# Binder replacements against a HicB family antitoxin

A phenylalanine on a strand, with an arginine and a lysine nearby, marks this site on a type II toxin-antitoxin HicB family antitoxin from Oscillospiraceae. The binder is a 68-residue miniprotein. All structures and rankings here are computed, and none rests on a measured affinity.

Target sequence: MIYSYPGCFFQRPDGKYCVVFSDLNNLAAFGSSFDQALANAVNLLAGYIYNLIMKKERIPEPSDIQTLRPYVGDGYSRAFFQTVNVDVDEYAKYYYNSKTEATVTLPRWLEEYARREQIDISAVIQAYLTERYNKQHTVG

Starting binder: RKVTMFVQSPSLPPGTLARVEIDLDTGEITARRTELEDVVRARPDGKGEPLPPAVAAEAAEVAREALA

Folding the sequences together gives this model.
């Protein structure tokens, strides 16, 4: 699922960048370059939205970037807004790739068949779910 | 008057952030570690107070050094 939020980008005098999401508790990412700050902001945004989804919390409405005024504080004129887009499902795939357990219930004859054939039930489930996920996300 | 921001830092593990408190009247900046999961619960409506860019950028650097 794609989520989009405006990020406010600041360049420091030393050339480093900070990105702030005012719609998301002033969540901020930092980078030594624009590209690095953006990459860190993408990961941070994705992780934040993922945690909202997992905790079943309300996802804040993004502000319309066209209604946001340039974030201009005293003596700082290099702030600008840019939309940051994230695919939260792809984030979860890369960053929560650690194993977890699930309980399955099978008819006895099917469990006995799998055991006799030395079929790894976890591997079968993972293969099917992975294939289904890939079919849903192949458009890019 | 105090404003909070939550800063990602390369020196912190994934899912750990710097919670930065900024006193806009005194300029005092304090930082401590927090977990992303706890940030999610900090403000139910999710909106942060506006921050001047120079203050936000300075707070990010202070947090990075304090928690490095």
């Amino acid at each position: 699922m794609i989520y989009s939020y405006p990020g406010c980008f600041f360049q420091r005098p030393d050339g480093k960048y900070c990105v702030v999401f005012s719609d998301l508790n002033n969540l901020a990412a930092f980078g030594s370059s624009f590209d690095q700050a953006l990459a860190n902001a993408v990961n941070l945004l994705a992780g934040y939205i993922y945690n909202l989804i997992m905790k079943k919390e309300r996802i804040p409405e993004p502000s319309d970037i066209q209604t946001l005024r340039p974030y201009v504080g005293d003596g700082y004129s290099r702030a600008f807004f840019q939309t940051v887009n994230v695919d939260v499902d792809e984030y979860a795939k890369y960053y929560y790739n650690s194993k977890t357990e699930a309980t399955v219930t099978l008819p006895r004859w099917l469990e006995e068949y799998a055991r006799r054939e030395q079929i790894d039930i976890s591997a079968v489930i993972q293969a099917y779910l992975t294939e289904r996920y890939n079919k849903q996300h192949t458009v890019g | 008057r105090k404003v909070t921001m939550f800063v990602q830092s390369p020196s912190l593990p994934p899912g750990t952030l710097a919670r930065v408190e900024i006193d806009l009247d005194t300029g005092e900046i304090t930082a401590r570690r927090t977990e992303l999961e706890d940030v999610v619960r900090a403000r139910p409506d999710g909106k942060g107070e506006p921050l001047p860019p120079a203050v936000a950028a300075e707070a990010a650097e202070v947090a990075r050094e304090a928690l490095a």

The binder's first strand pairs with target N26 and A28. Its long loop runs past target Y48, K55 and D23, and its helix lies against target F10, R12 and F30. Each mutant is compared with the parent sequence, meaning the best design up to that point.

## K47->E

K47->E leaves predicted binding about the same. The loop lysine forms a salt bridge with target D23 and hydrogen-bonds to the backbone of target E61, whereas glutamate finds no lasting partner. These links appear dispensable, and the parent sequence stays.

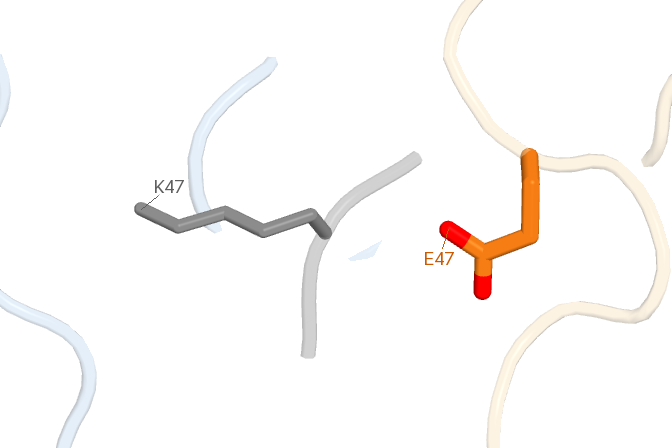
K47->E, with the old side chain in gray overlaid on the new pose and the new one in orange; target residues, blue in other close-ups, are too distant to appear. Here and below, any dashes link polar atoms that lie close in one sampled model; the text follows the consensus of the predictions, so the two can differ.

## R43->M + A60->D

With R43->M + A60->D, the ranking hardly moves. Loop methionine rests against target N25, as arginine did. In the helix, aspartate gains a salt bridge to target R12 and touches target F30, but other packing on target Y48 and Y76 fades. Neither replacement is kept.

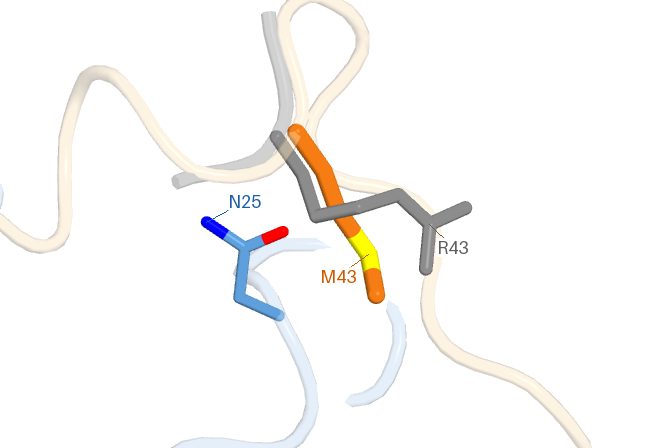
R43->M beside target N25.

## R41->P + R64->E

R41->P + R64->E is predicted to improve binding. Both arginines sit near positive charges: loop R41 by target K55, helix R64 by target K16. Proline removes the first pairing, at the cost of a salt bridge to target E57, and glutamate turns the second into a salt bridge. Less repulsion plausibly helps, though the credit cannot be divided. This mutant becomes the parent sequence.

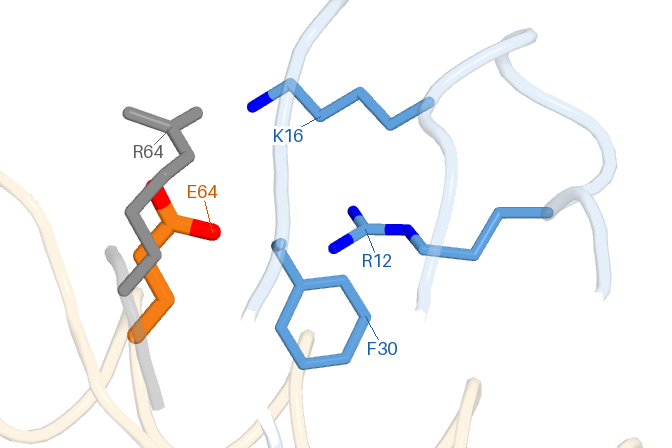
R64->E with target R12, K16 and F30.

## P50->I

The P50->I mutant ranks lower. Isoleucine reaches target Y71 from a loop position that had no stable contact, but binder L36, L51 and A57 each lose packing. Proline may matter for holding the loop's shape, and it is retained.

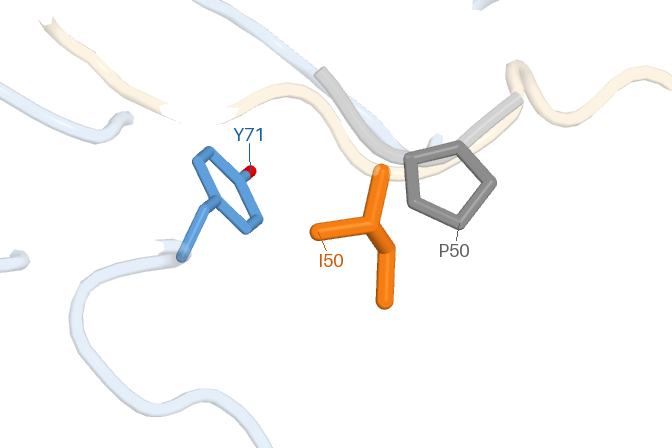
P50->I near target Y71.

## M5->F + G46->E

M5->F + G46->E makes no appreciable difference to predicted binding. The ring on the first strand adds target V20 to the existing contact with target N26. In the loop, glutamate loses glycine's backbone hydrogen bond to target N25. Gain and loss may cancel, and the parent sequence is unchanged.

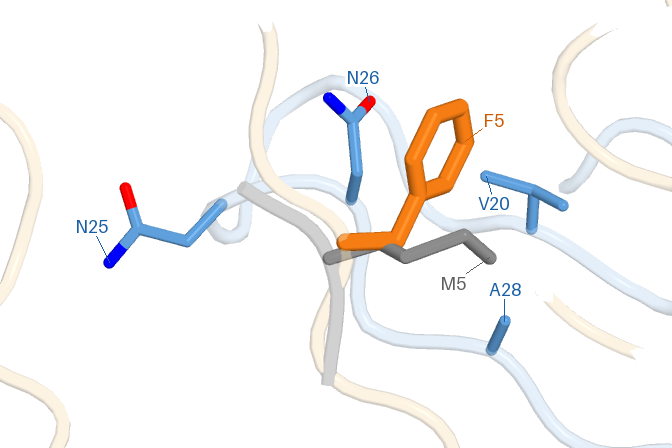
M5->F among target V20, N25, N26 and A28.

## K47->R + A54->H

K47->R + A54->H is expected to give a weaker binder. Arginine preserves lysine's contacts and adds a hydrogen bond to target S63, while histidine in the helix meets target Y76 as alanine did. Binder F6 loses its backbone bond to target N26, which may contribute, but the replaced side chains show no obvious fault. Both are dropped.

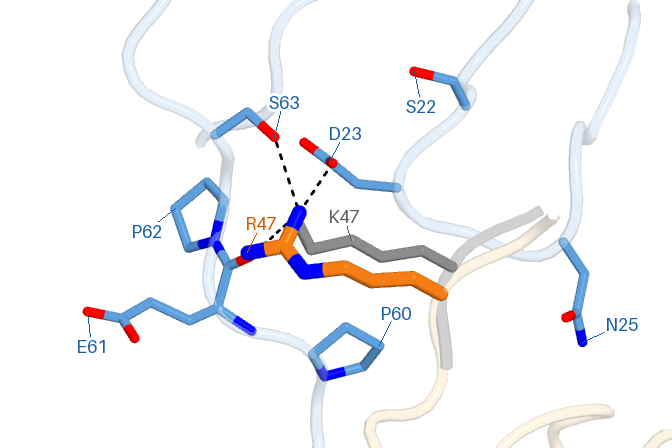
K47->R near target D23, E61 and S63.

## A60->I

The modelled interface improves with A60->I. Alanine at this helix position touches only target F30, whereas isoleucine also reaches target C18 and A28. A larger nonpolar side chain probably fills space over this hydrophobic strand surface, for which the earlier aspartate was a poorer match. I60 joins the parent sequence.

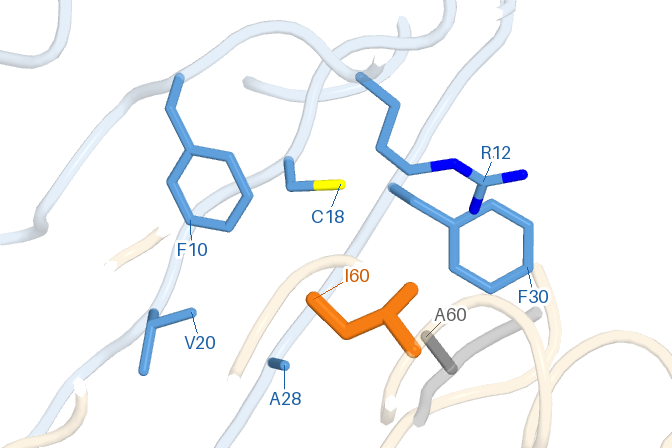
A60->I against target C18, A28 and F30.

## V40->Y + E61->A

V40->Y + E61->A ranks level with the parent sequence. The loop tyrosine makes backbone hydrogen bonds with target N25 and Y48, and alanine removes a helix charge close to target D14. Meanwhile binder G46 and K47 lose contacts, perhaps offsetting any benefit. The pair is not carried forward.

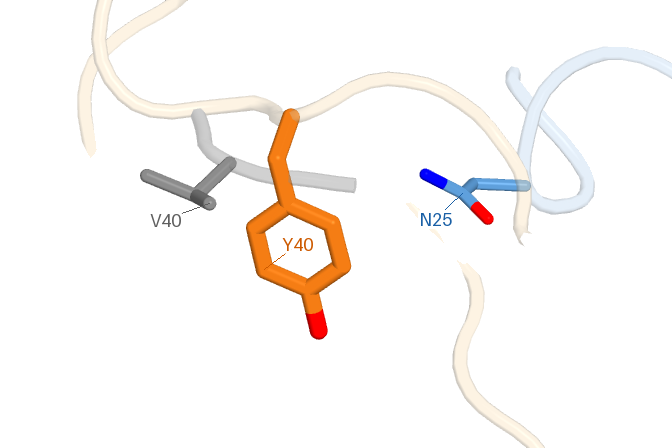
V40->Y next to target N25.

## V7->Y + G48->L

V7->Y + G48->L is predicted to impair binding. The strand tyrosine covers target A28 and F30, but loop leucine loses glycine's backbone bond to target S22. The pose shifts, and binder K47 parts from target D23. Bulk at either position could be responsible, and both revert.

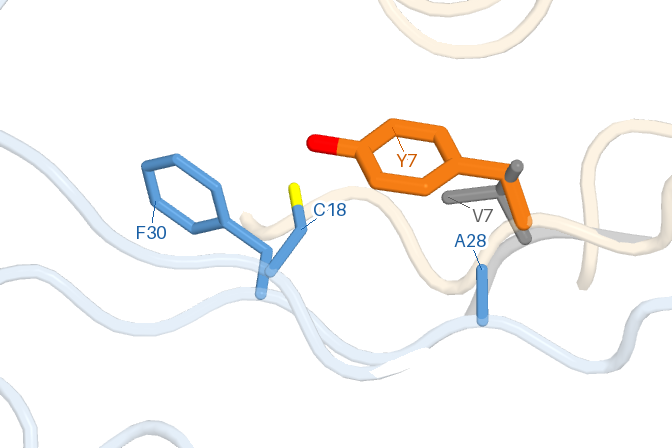
V7->Y with target C18, A28 and F30.

## Q8->G + E37->A

The Q8->G + E37->A mutant is predicted to bind better. Glycine, ending the first strand, gives up packing on target L44, keeps the backbone pairing with target A28 and gains a backbone hydrogen bond to target N40. Loop alanine retains the backbone bond to target K55. Removing glutamine may allow a closer fit, although neither replacement is tested alone. Both enter the parent sequence.

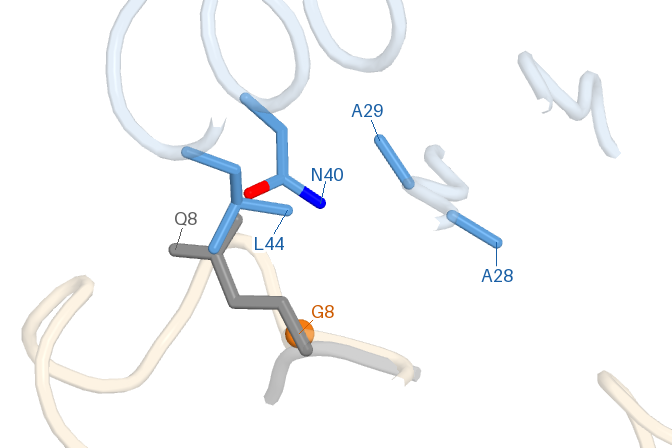
Q8->G beside target A28, A29, N40 and L44.

## E61->R

Predicted binding is essentially unchanged by E61->R. Arginine lies against target R12 as glutamate did, and the like-charge pairing with target D14 disappears. Charge seems to matter little at this helix position, so E61 stays.

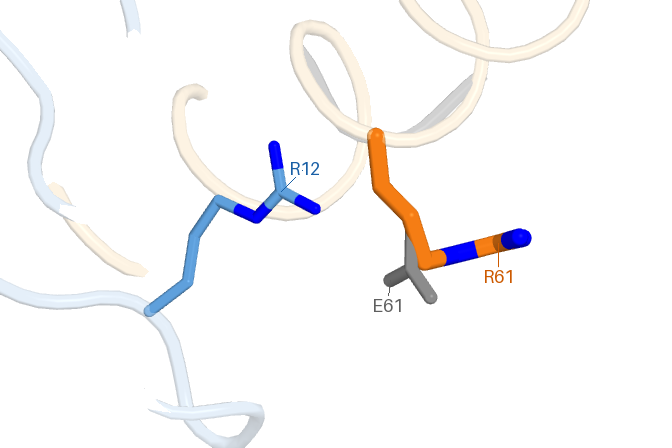
E61->R alongside target R12.

## V7->M + E61->N

With V7->M + E61->N, the modelled interface deteriorates sharply. Methionine touches target A28 and F30 like valine, and asparagine hydrogen-bonds to target R12, but binder F6 loses its backbone bond to target N26. Because position 61 tolerates other residues, suspicion falls on the longer side chain in the paired strand, though it is not isolated. The mutant is discarded.

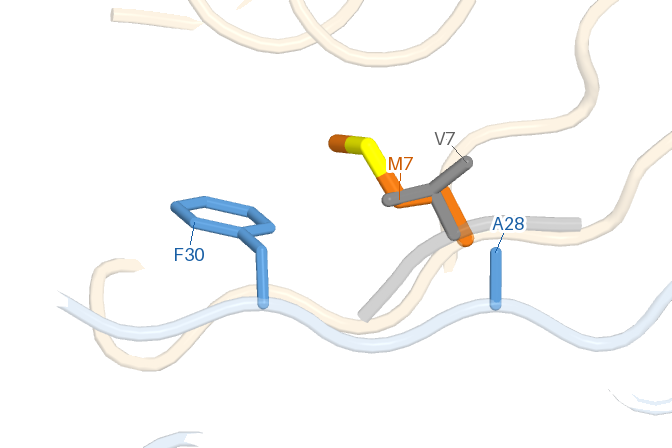
V7->M over target A28 and F30.

## F6->L

F6->L yields a similar ranking. Leucine keeps the backbone pairing with target N26 and A28 and the packing on target N25, adding target L27. The aromatic ring appears unnecessary, but without a gain the parent sequence keeps F6.

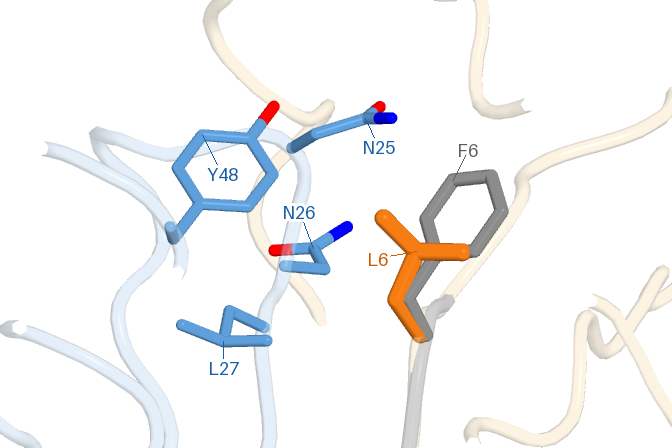
F6->L among target N25, N26, L27 and Y48.

## A57->E

A57->E is predicted to bind far worse. The helix alanine nestles against target F10, R12 and Y76. Glutamate loses both aromatic partners and lies against target R12 and P13 without forming a salt bridge. The spot probably suits a small nonpolar side chain, and A57 remains.

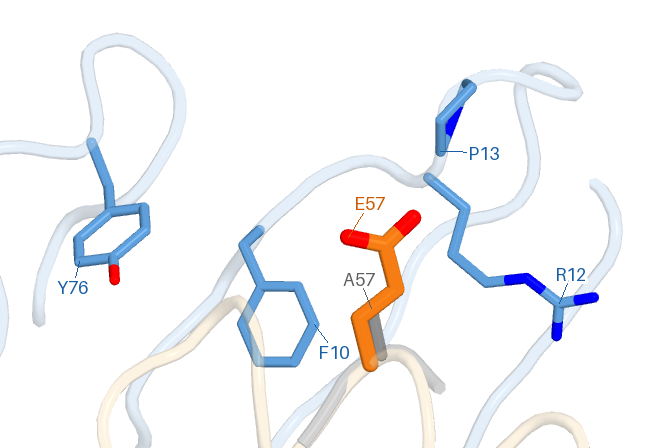
A57->E with target F10, R12, P13 and Y76.

## F6->L + L51->E

F6->L + L51->E ranks below the parent sequence. Leucine repeats its earlier contacts and was neutral alone, which points to the glutamate. Loop L51 only grazes target N26 and Y71, and E51 only grazes target S22, so contacts explain little. Leucine might support the binder's own fold. The pair is set aside.

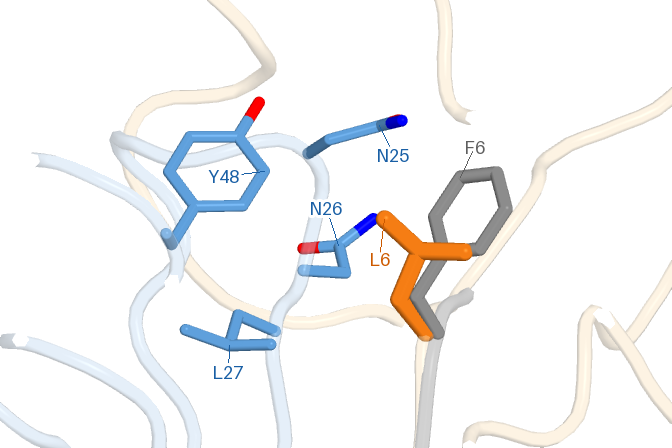
F6->L, in the double mutant, near target N25, N26, L27 and Y48.

## S9->N + P14->R

A weaker binder is expected from S9->N + P14->R. In the loop after the first strand, asparagine keeps serine's contact with target F30. Arginine hydrogen-bonds to the backbone of target Y95 and still packs there, but gives up proline's contacts with target N43 and Y91. The bond from binder G8 to target N40 also goes, suggesting a disturbed loop. Neither replacement is adopted.

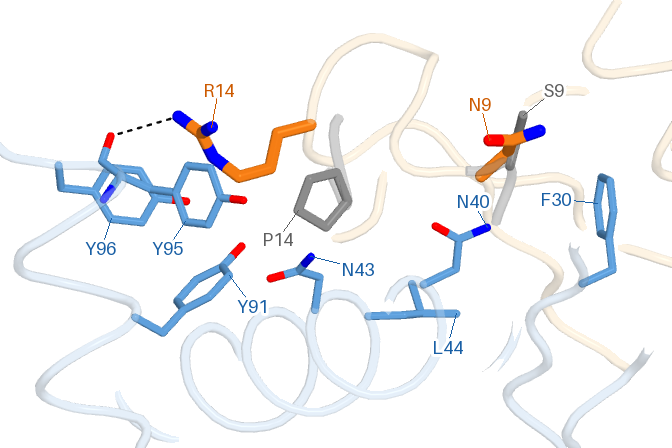
S9->N + P14->R with target F30, N43, Y91 and Y95.

## P50->M + A57->M

The modelled interface deteriorates with P50->M + A57->M. Loop M50 reaches target S22 and F81, and helix M57 adds target P13 to alanine's partners. The loss despite extra contacts fits the earlier single replacements, which suggest a need for proline at 50 and a small residue at 57. The parent sequence stands.

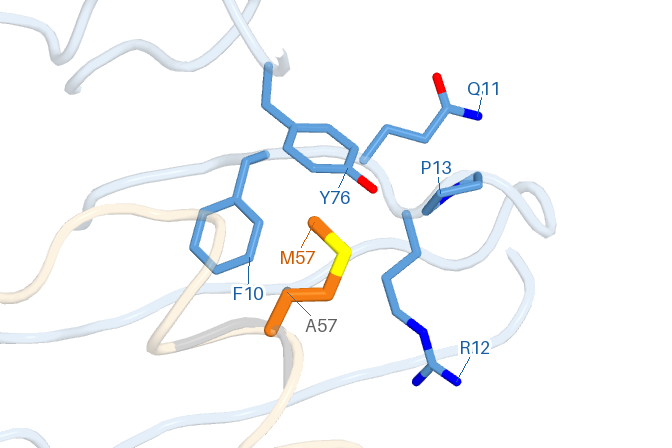
A57->M against target F10, R12, P13 and Y76.

## L36->Y

L36->Y is predicted to impair binding severely. Like the loop leucine, tyrosine packs against target G47, Y48 and N51, and it also hydrogen-bonds to the backbone of target L44. However, binder F6 switches its backbone bond from target N26 to N25, and binder G8 loses target N40. The larger ring may push the neighboring strand out of place, so L36 is kept.

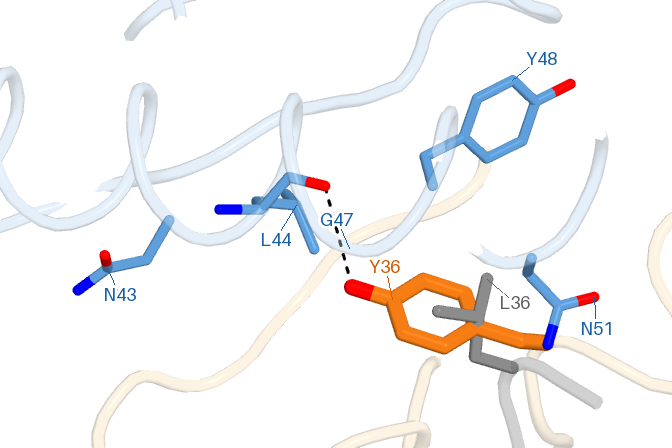
L36->Y beside target L44, G47, Y48 and N51.

## E64->F

The E64->F mutant ranks far lower. Glutamate forms salt bridges with target R12 and K16 while touching target F30, and phenylalanine keeps only the F30 contact. Binder G8 and P10 also lose target N40. This helix position evidently favors a negative charge, consistent with the earlier gain when arginine was replaced. E64 stays.

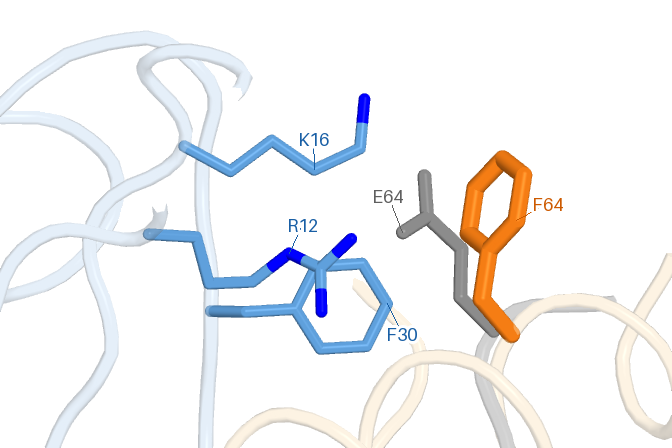
E64->F with target R12, K16 and F30.

## The resulting design

The best design carries Q8->G + E37->A + R41->P + A60->I + R64->E. It ranks far higher than the starting binder, and its interface is predicted with confidence.

Final binder: RKVTMFVGSPSLPPGTLARVEIDLDTGEITARRTELADVVPARPDGKGEPLPPAVAAEAIEVAEEALA

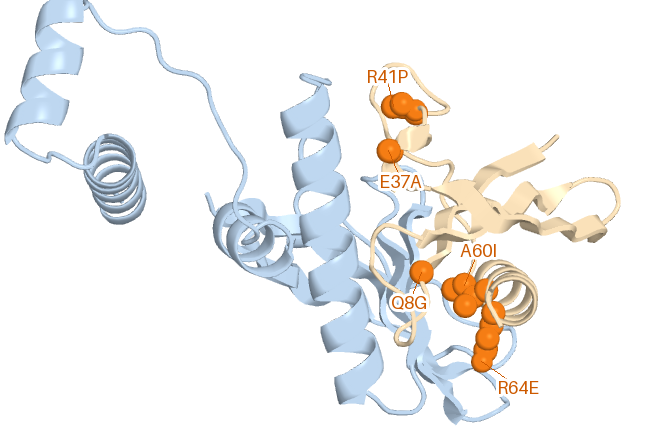
The final complex, with the target in pale blue, the binder in pale orange and side chains that differ from the start as orange spheres.

## What the target wants

The predictions favor a binder strand paired with target N26 and A28, with phenylalanine or leucine at 6 and compact valine at 7. Glycine at 8 and alanine at 37 are favored as a pair. On the helix, they favor small A57 against target F10 and Y76, hydrophobic I60 over target C18, A28 and F30, and acidic E64 facing target R12 and K16. In the loops, L36 fits against the target helix bearing Y48, P14 meets target Y91 and Y95, and P50 and L51 seem worth keeping despite little direct contact.

Binder positions 43 and 61 look tolerant, and the salt bridge from K47 seems optional. The predictions argue against larger side chains at 7, 36 and 57, and against losing the negative charge at 64. Extra contacts alone are a poor guide, since several lower-ranking mutants gain some while losing backbone hydrogen bonds elsewhere.